# Minibinder swaps against an antirestriction protein

The target is an antirestriction protein from Enterobacterales.

Target sequence: MSAITMRPVSVGTILFRLPDAYAREAIFLSWAGRLSDDYDGGLWAGRMLSNGGYYLVPVARHAYRVCVVGNGYDGVMTAEAFGITLSLFALGHIANITEMDSDISAYHTLRDYALEHSESGAILAAID

Starting binder sequence: SRARAIVYDFVGENAYDYYKAPTFEALAEVLDSWLDSKGITDPELREAVKSILREMFEGMKAQ

Predicted starting complex, target first:
């Protein structure tokens, strides 16, 4: 049973709380394109987690084919699972560069949610 | 604007350089090479892109 709950929010709700928000957003968008040839822009939604975590979701499609160079993952995910996956890559990338405690925390709080998610098998395989 | 979209693409593709460049001048060298690689040669557009990137970079460094 999950102790972590999710609340839909606007992307702006999430960006408002971030330092240097536009650069961080650009990195999320870049990871979406890196991970899926199905991603071709469009609207995004935000998700807030009860443990303080967050992720962003591209909502133009209900599902995305995800291909990860390096570990060979290739599979189809729902937009929600793709959003979690791309956000883990983006937050991990940001945290490795900035080394800010808030960026490190954002990665780990999202990873905790991903472990309890219904598509955790696919998400964990993609980020492995 | 077109210039803002180009800045977004640059930062997303060059995040390490954006955060770690020691000066804007060092970042601008990376930007110029990247713009060349994208075939973006219009001097007015390149200056608009550079101006937006400078404002973002200097705001980030002013922490």
């Amino acid at each position: 049973m999950s102790a972590i709950t999710m609340r839909p929010v606007s992307v702006g709700t999430i960006l408002f709380r971030l330092p240097d928000a536009y650069a961080r957003e650009a990195i999320f968008l870049s990871w979406a394109g890196r991970l899926s040839d199905d991603y071709d822009g469009g609207l995004w939604a935000g998700r807030m987690l009860s443990n303080g975590g967050y992720y962003l979701v591209p909502v133009a499609r209900h599902a995305y084919r995800v291909c990860v160079v390096g570990n060979g993952y290739d599979g189809v995910m729902t937009a929600e699972a793709f959003g979690i996956t791309l956000s883990l890559f983006a937050l991990g990338h940001i945290a490795n560069i900035t080394e800010m405690d808030s960026d490190i925390s954002a990665y780990h709080t999202l990873r905790d949610y991903a472990l309890e998610h219904s598509e955790s098998g696919a998400i964990l395989a993609a980020i492995d | 604007s077109r210039a803002r979209a180009i800045v977004y693409d640059f930062v997303g593709e060059n995040a390490y350089d954006y955060y770690k460049a020691p000066t804007f001048e060092a970042l601008a060298e990376v930007l110029d090479s990247w713009l060349d690689s994208k075939g973006i040669t219009d001097p007015e557009l390149r200056e608009a892109v550079k101006s937006i990137l400078r404002e973002m970079f200097e705001g980030m460094k002013a922490q």

All complexes here are computer models, and the binding outcomes drawn from them are predictions, not measurements.

## The turn after the binder's first helix

The first trial is p.Glu13Gln on the binder: predicted binding is about flat against the starting design. Glutamate and glutamine both only graze the target's Ser30 and Arg34, so the negative charge seems to contribute little. Glu13 stays.

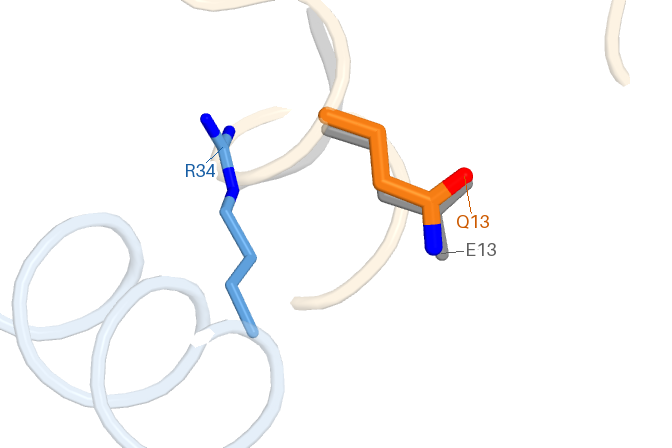
The binder's p.Glu13Gln swap near target Arg34, with the old side chain in gray, the new one in orange and target residues in blue. Only one of the repeated predictions is pictured each time, with dashes for its possible hydrogen bonds; the discussion ignores those that don't recur across predictions.

It would seem that p.Gly12Ala leaves predicted affinity lower. The backbone of binder Gly12 hydrogen-bonds to target Ser30 and Arg34, while alanine keeps only the Arg34 bond. Binder Val11 also loses touch with target Ala26, though binder Gln63 gains contacts with target Pro19 and Asp20. Even a methyl group may crowd this close backbone approach, and Gly12 is kept.

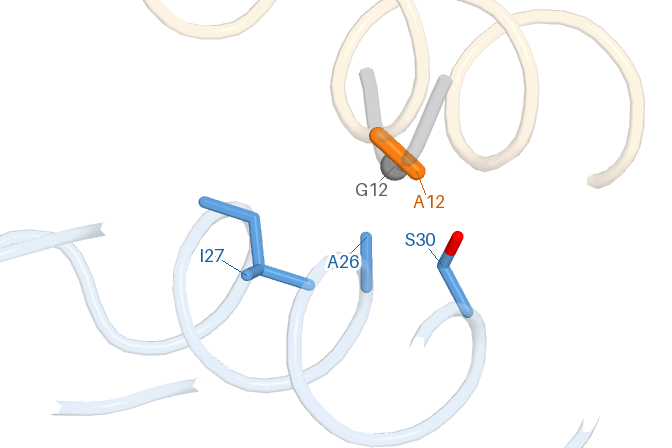
The binder's p.Gly12Ala swap beside target Ala26, Ile27 and Ser30.

## The binder's second helix

The p.Tyr16Glu variant's modelled affinity is far higher than that of the best design so far. Binder Tyr16 simply rests against target Ile97. Glutamate keeps that contact and adds a hydrogen bond to target His93, which plausibly outweighs the loss of the bond from binder Lys20 to the Ile97 backbone. The swap is carried forward.

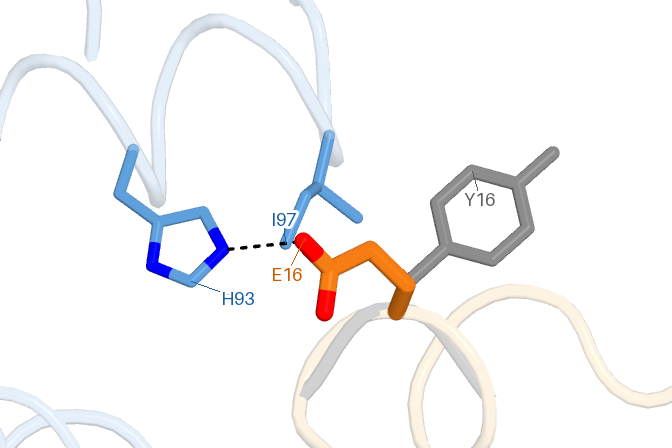
The binder's p.Tyr16Glu swap with target His93 and Ile97.

With p.Tyr18Ile, the binder is predicted to underperform the best design so far by a wide margin. Binder Tyr18 lies against target Asp20 and Ala23 and hydrogen-bonds to Asp20. The isoleucine variant has no reliable placement on the target, so its contacts cannot be read. A short, branched side chain may be a poor substitute for the flat ring, and the swap is dropped.

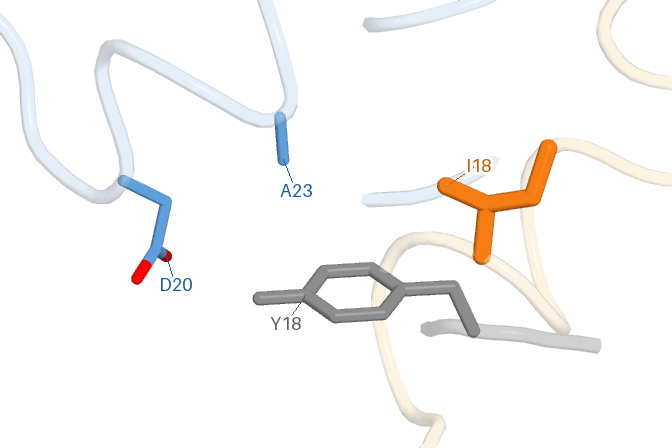
The binder's p.Tyr18Ile swap with target Asp20 and Ala23.

Next is p.Ala15Asp: computed binding is sharply down. Binder Ala15 sits against target Ile27. Aspartate still touches Ile27 and hydrogen-bonds to target His93, but binder Glu16 loses both its own His93 bond and its Ile97 contact. The new carboxylate appears to displace a useful neighbour while putting charge against a hydrophobic side chain. Ala15 stays.

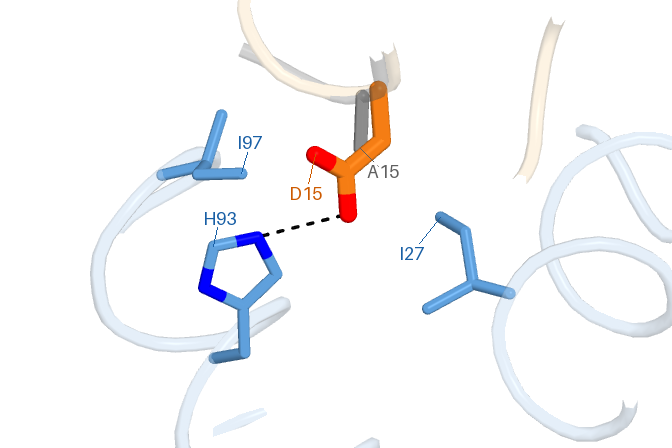
The binder's p.Ala15Asp swap with target Ile27, His93 and Ile97.

It appears that p.Tyr18Phe raises predicted affinity. Without the hydroxyl, binder residue 18 gives up its hydrogen bond and packing with target Asp20, but it still covers target Ala23. Together with the isoleucine result, this suggests that the ring is what matters, although the contacts do not explain why losing the bond helps. Phe18 joins Glu16 in the best design so far.

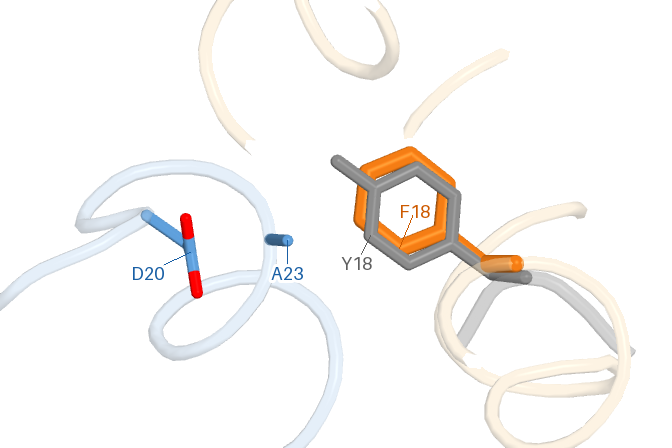
The binder's p.Tyr18Phe swap with target Asp20 and Ala23.

Compared with the best design so far, the p.Ala15Phe variant has much lower expected affinity. Where the binder's alanine meets only target Ile27, phenylalanine also reaches Ile94, Ile97 and Thr98. The extra contact may reflect crowding more than fit. Since aspartate also fares badly, the position probably needs a small side chain, and Ala15 remains.

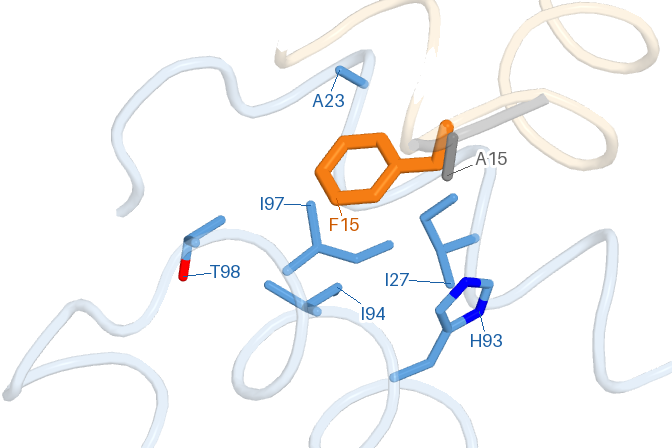
The binder's p.Ala15Phe swap among target Ala23, Ile27, His93, Ile94, Ile97 and Thr98.

## The binder's first and fourth helices

Given p.Met60Ser, the binder underperforms the best design so far in the model. Both side chains at this fourth-helix position touch target Asp20, so a change of partner does not account for the drop. Serine may simply bury less surface, or support the helix less well than methionine. Met60 is retained.

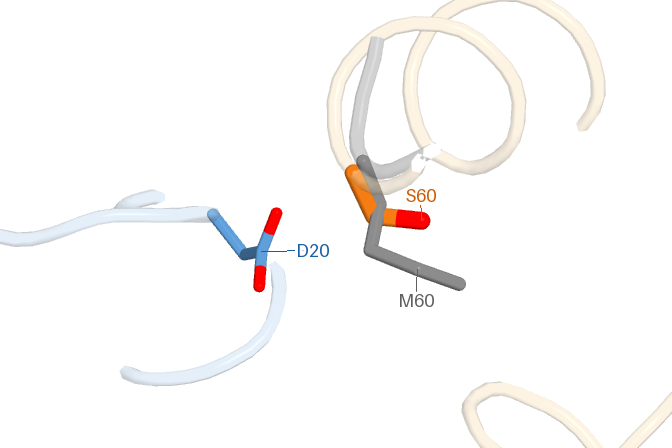
The binder's p.Met60Ser swap next to target Asp20.

In the first helix, p.Val11Tyr sends predicted binding steeply down. Binder Val11 nestles against target Ala23 and Ala26, whose small side chains allow a close approach. The tyrosine variant cannot be placed with confidence, possibly because its ring is too bulky for that space. Val11 stays.

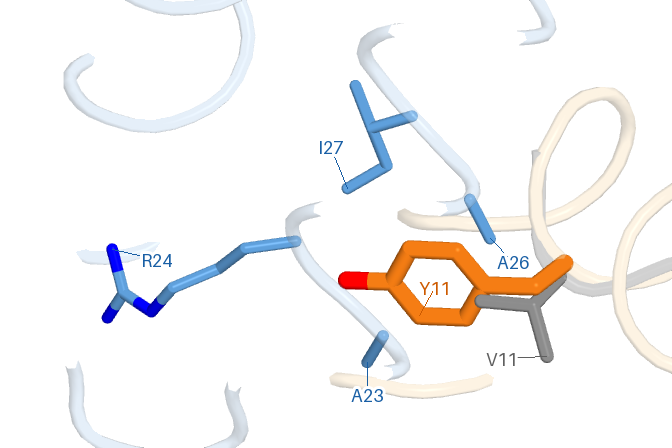
The binder's p.Val11Tyr variant laid onto the earlier design's pose, with target Ala23, Arg24, Ala26 and Ile27.

The models suggest that p.Tyr8His leaves affinity lower. Binder Tyr8 lies across target Tyr22, Glu25, Ala26 and Leu29 and hydrogen-bonds to Glu25. Histidine keeps all of this and adds a bond to the Ala26 backbone, while binder Arg4, Glu16 and Lys20 also gain contacts. The contacts therefore do not explain the loss, though a smaller, more polar ring may cover this patch less well. Tyr8 is kept.

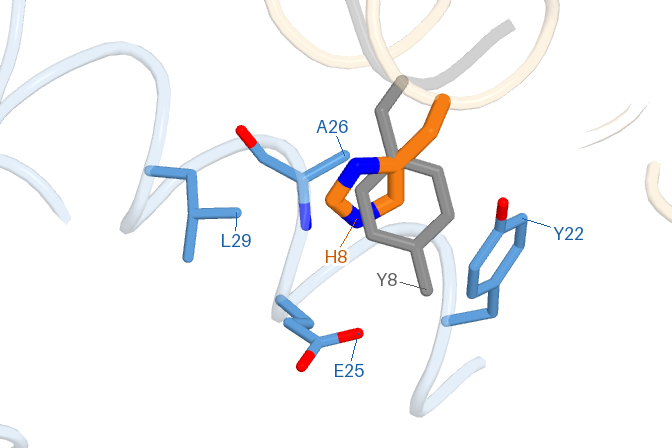
The binder's p.Tyr8His swap with target Tyr22, Glu25, Ala26 and Leu29.

Seemingly, the p.Met56Trp variant's computed affinity is higher than that of the best design so far. In the binder's fourth helix, methionine and tryptophan both lean on target Tyr22 and Ala23. The broad, rigid indole probably covers the same surface more fully than the flexible methionine. Trp56 is carried forward alongside Glu16 and Phe18.

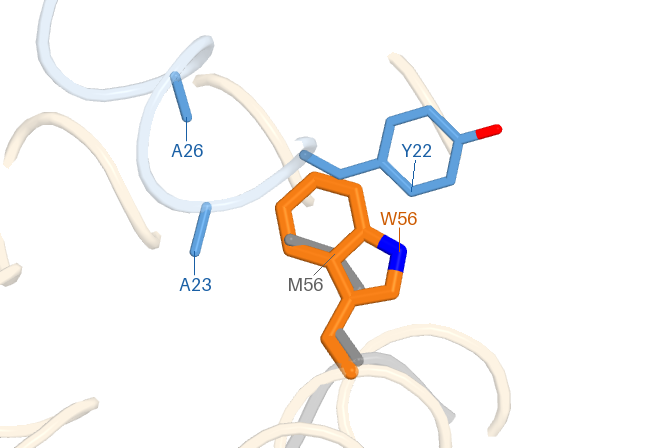
The binder's p.Met56Trp swap with target Tyr22, Ala23 and Ala26.

## Binder positions 19 and 16

With p.Tyr19His, the binder is expected to fall far short of the best design so far. Binder Tyr19 spans target Asp20, Ile97 and Thr98 and hydrogen-bonds to Asp20. No dependable pose emerges for the histidine variant, whose smaller, more polar ring may fill this partly hydrophobic site poorly. The swap is set aside.

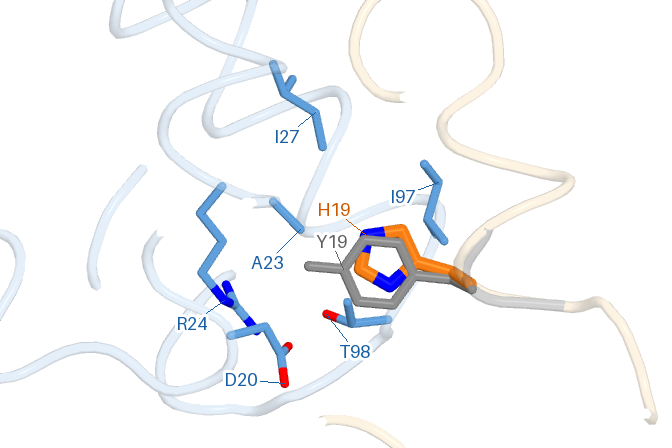
The binder's p.Tyr19His variant laid onto the earlier design's pose, with target Asp20, Ala23, Arg24, Ile27, Ile97 and Thr98.

At the same position comes p.Tyr19Phe: predicted binding is roughly level with the best design so far. Phenylalanine loses the bond and packing with target Asp20, keeps Ile97 and Thr98, and picks up Ala23. Binder Gln63 also leaves target Pro19. The hydroxyl thus looks dispensable as long as the six-membered ring remains. With no clear gain, Tyr19 stays.

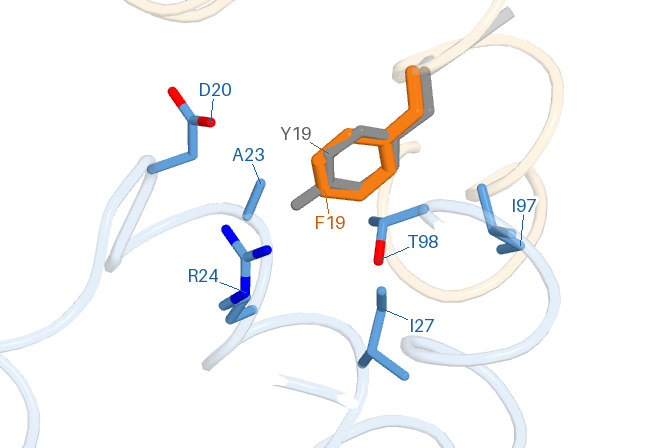
The binder's p.Tyr19Phe swap with target Asp20, Ala23, Arg24, Ile27, Ile97 and Thr98.

It would seem that p.Glu16Met leaves modelled affinity far lower. Binder Glu16 touches target His93 and Ile97 and hydrogen-bonds to His93, whereas methionine meets only Ile97. Binder Lys20 regains its bond to the Ile97 backbone, and binder Tyr19 loses target Thr98. Methionine and the original tyrosine both lack the His93 bond and both trail glutamate, which points to that bond as the likely advantage. Glu16 is retained.

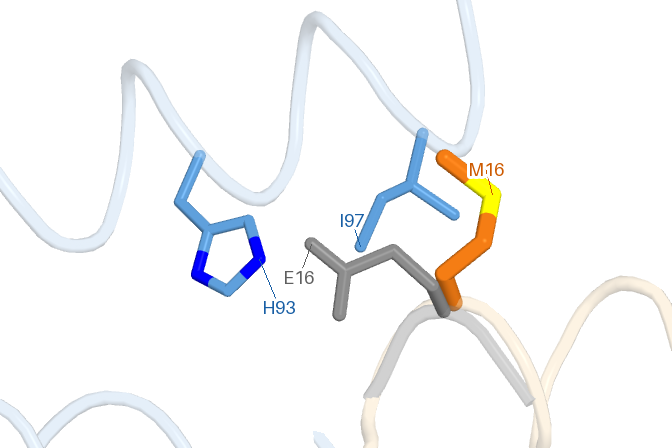
The binder's p.Glu16Met swap with target His93 and Ile97.

The p.Tyr19Leu variant's predicted affinity is much lower than that of the best design so far. The binder's leucine holds on to target Ile97 but loses Asp20 and Thr98. Phenylalanine does without Asp20 at no evident cost, so the likelier problem is that leucine lacks the ring's reach and flat face. Tyr19 remains.

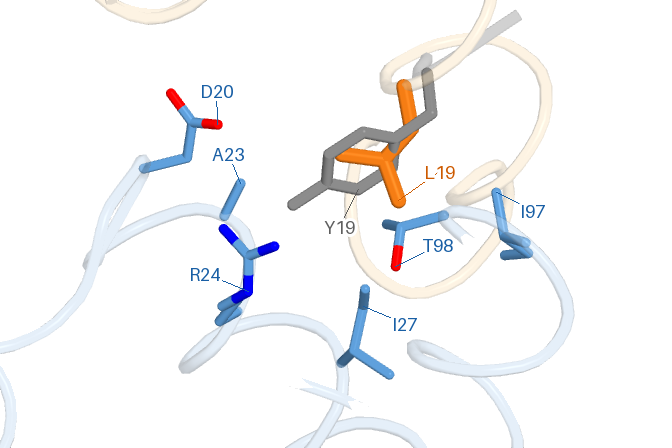
The binder's p.Tyr19Leu swap with target Asp20, Ala23, Arg24, Ile27, Ile97 and Thr98.

With p.Tyr19Ile, the binder is computed to underperform the best design so far by a large margin. The variant gives no trustworthy pose to compare with tyrosine's contacts at target Asp20, Ile97 and Thr98. As with leucine, hydrophobic character alone seems insufficient, and the swap is not kept.

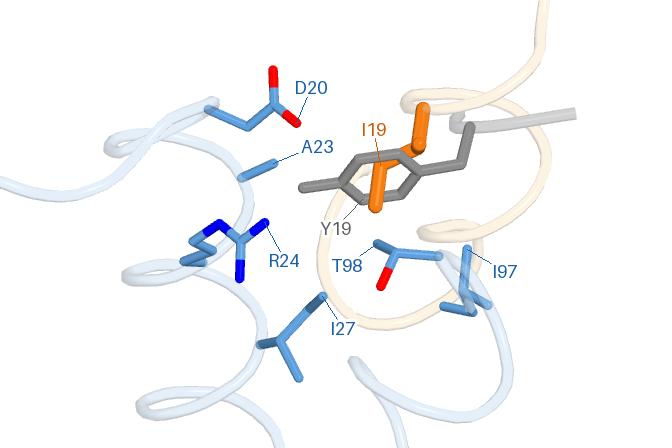
The binder's p.Tyr19Ile variant laid onto the earlier design's pose, with target Asp20, Ala23, Arg24, Ile27, Ile97 and Thr98.

## The whole interface

The best design overall carries p.Tyr16Glu, p.Tyr18Phe and p.Met56Trp. It is predicted to bind far better than the starting design, and its interface is modelled with confidence.

Final binder sequence: SRARAIVYDFVGENAEDFYKAPTFEALAEVLDSWLDSKGITDPELREAVKSILREWFEGMKAQ

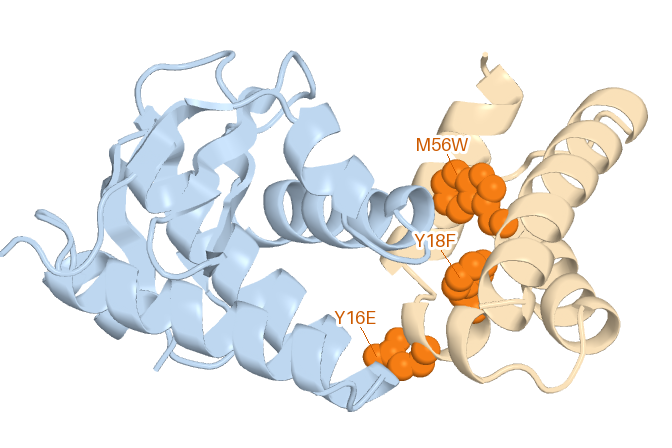
The whole final complex, with the target in pale blue, the binder in pale orange and the side chains that differ from the start as orange spheres.

The predictions favor a binder that covers the target helix running from Tyr22 to Arg34 and reaches across to target His93, Ile97 and Thr98. Glutamate at binder position 16, hydrogen-bonded to His93, gives the largest predicted gain. Aromatic side chains suit several other binder positions: Tyr8 against target Glu25 and Ala26, Phe18 over Ala23, Trp56 on Tyr22 and Ala23, and tyrosine or phenylalanine at 19 against Ile97 and Thr98.

Where the binder comes closest, the models prefer compact residues: Val11 against target Ala23 and Ala26, Gly12 with its backbone bonded to Ser30 and Arg34, and Ala15 against Ile27. Binder position 60, beside target Asp20, does better with methionine than serine, while position 13 accepts glutamate or glutamine.

The predictions argue against added bulk at binder positions 11, 12 and 15, a carboxylate at 15, giving up the His93 bond at 16, branched aliphatic side chains at 18 or 19, and histidine at 8 or 19. Extra contacts alone are a poor guide, and the tyrosine hydrogen bonds to target Asp20 appear to matter less than the rings that carry them.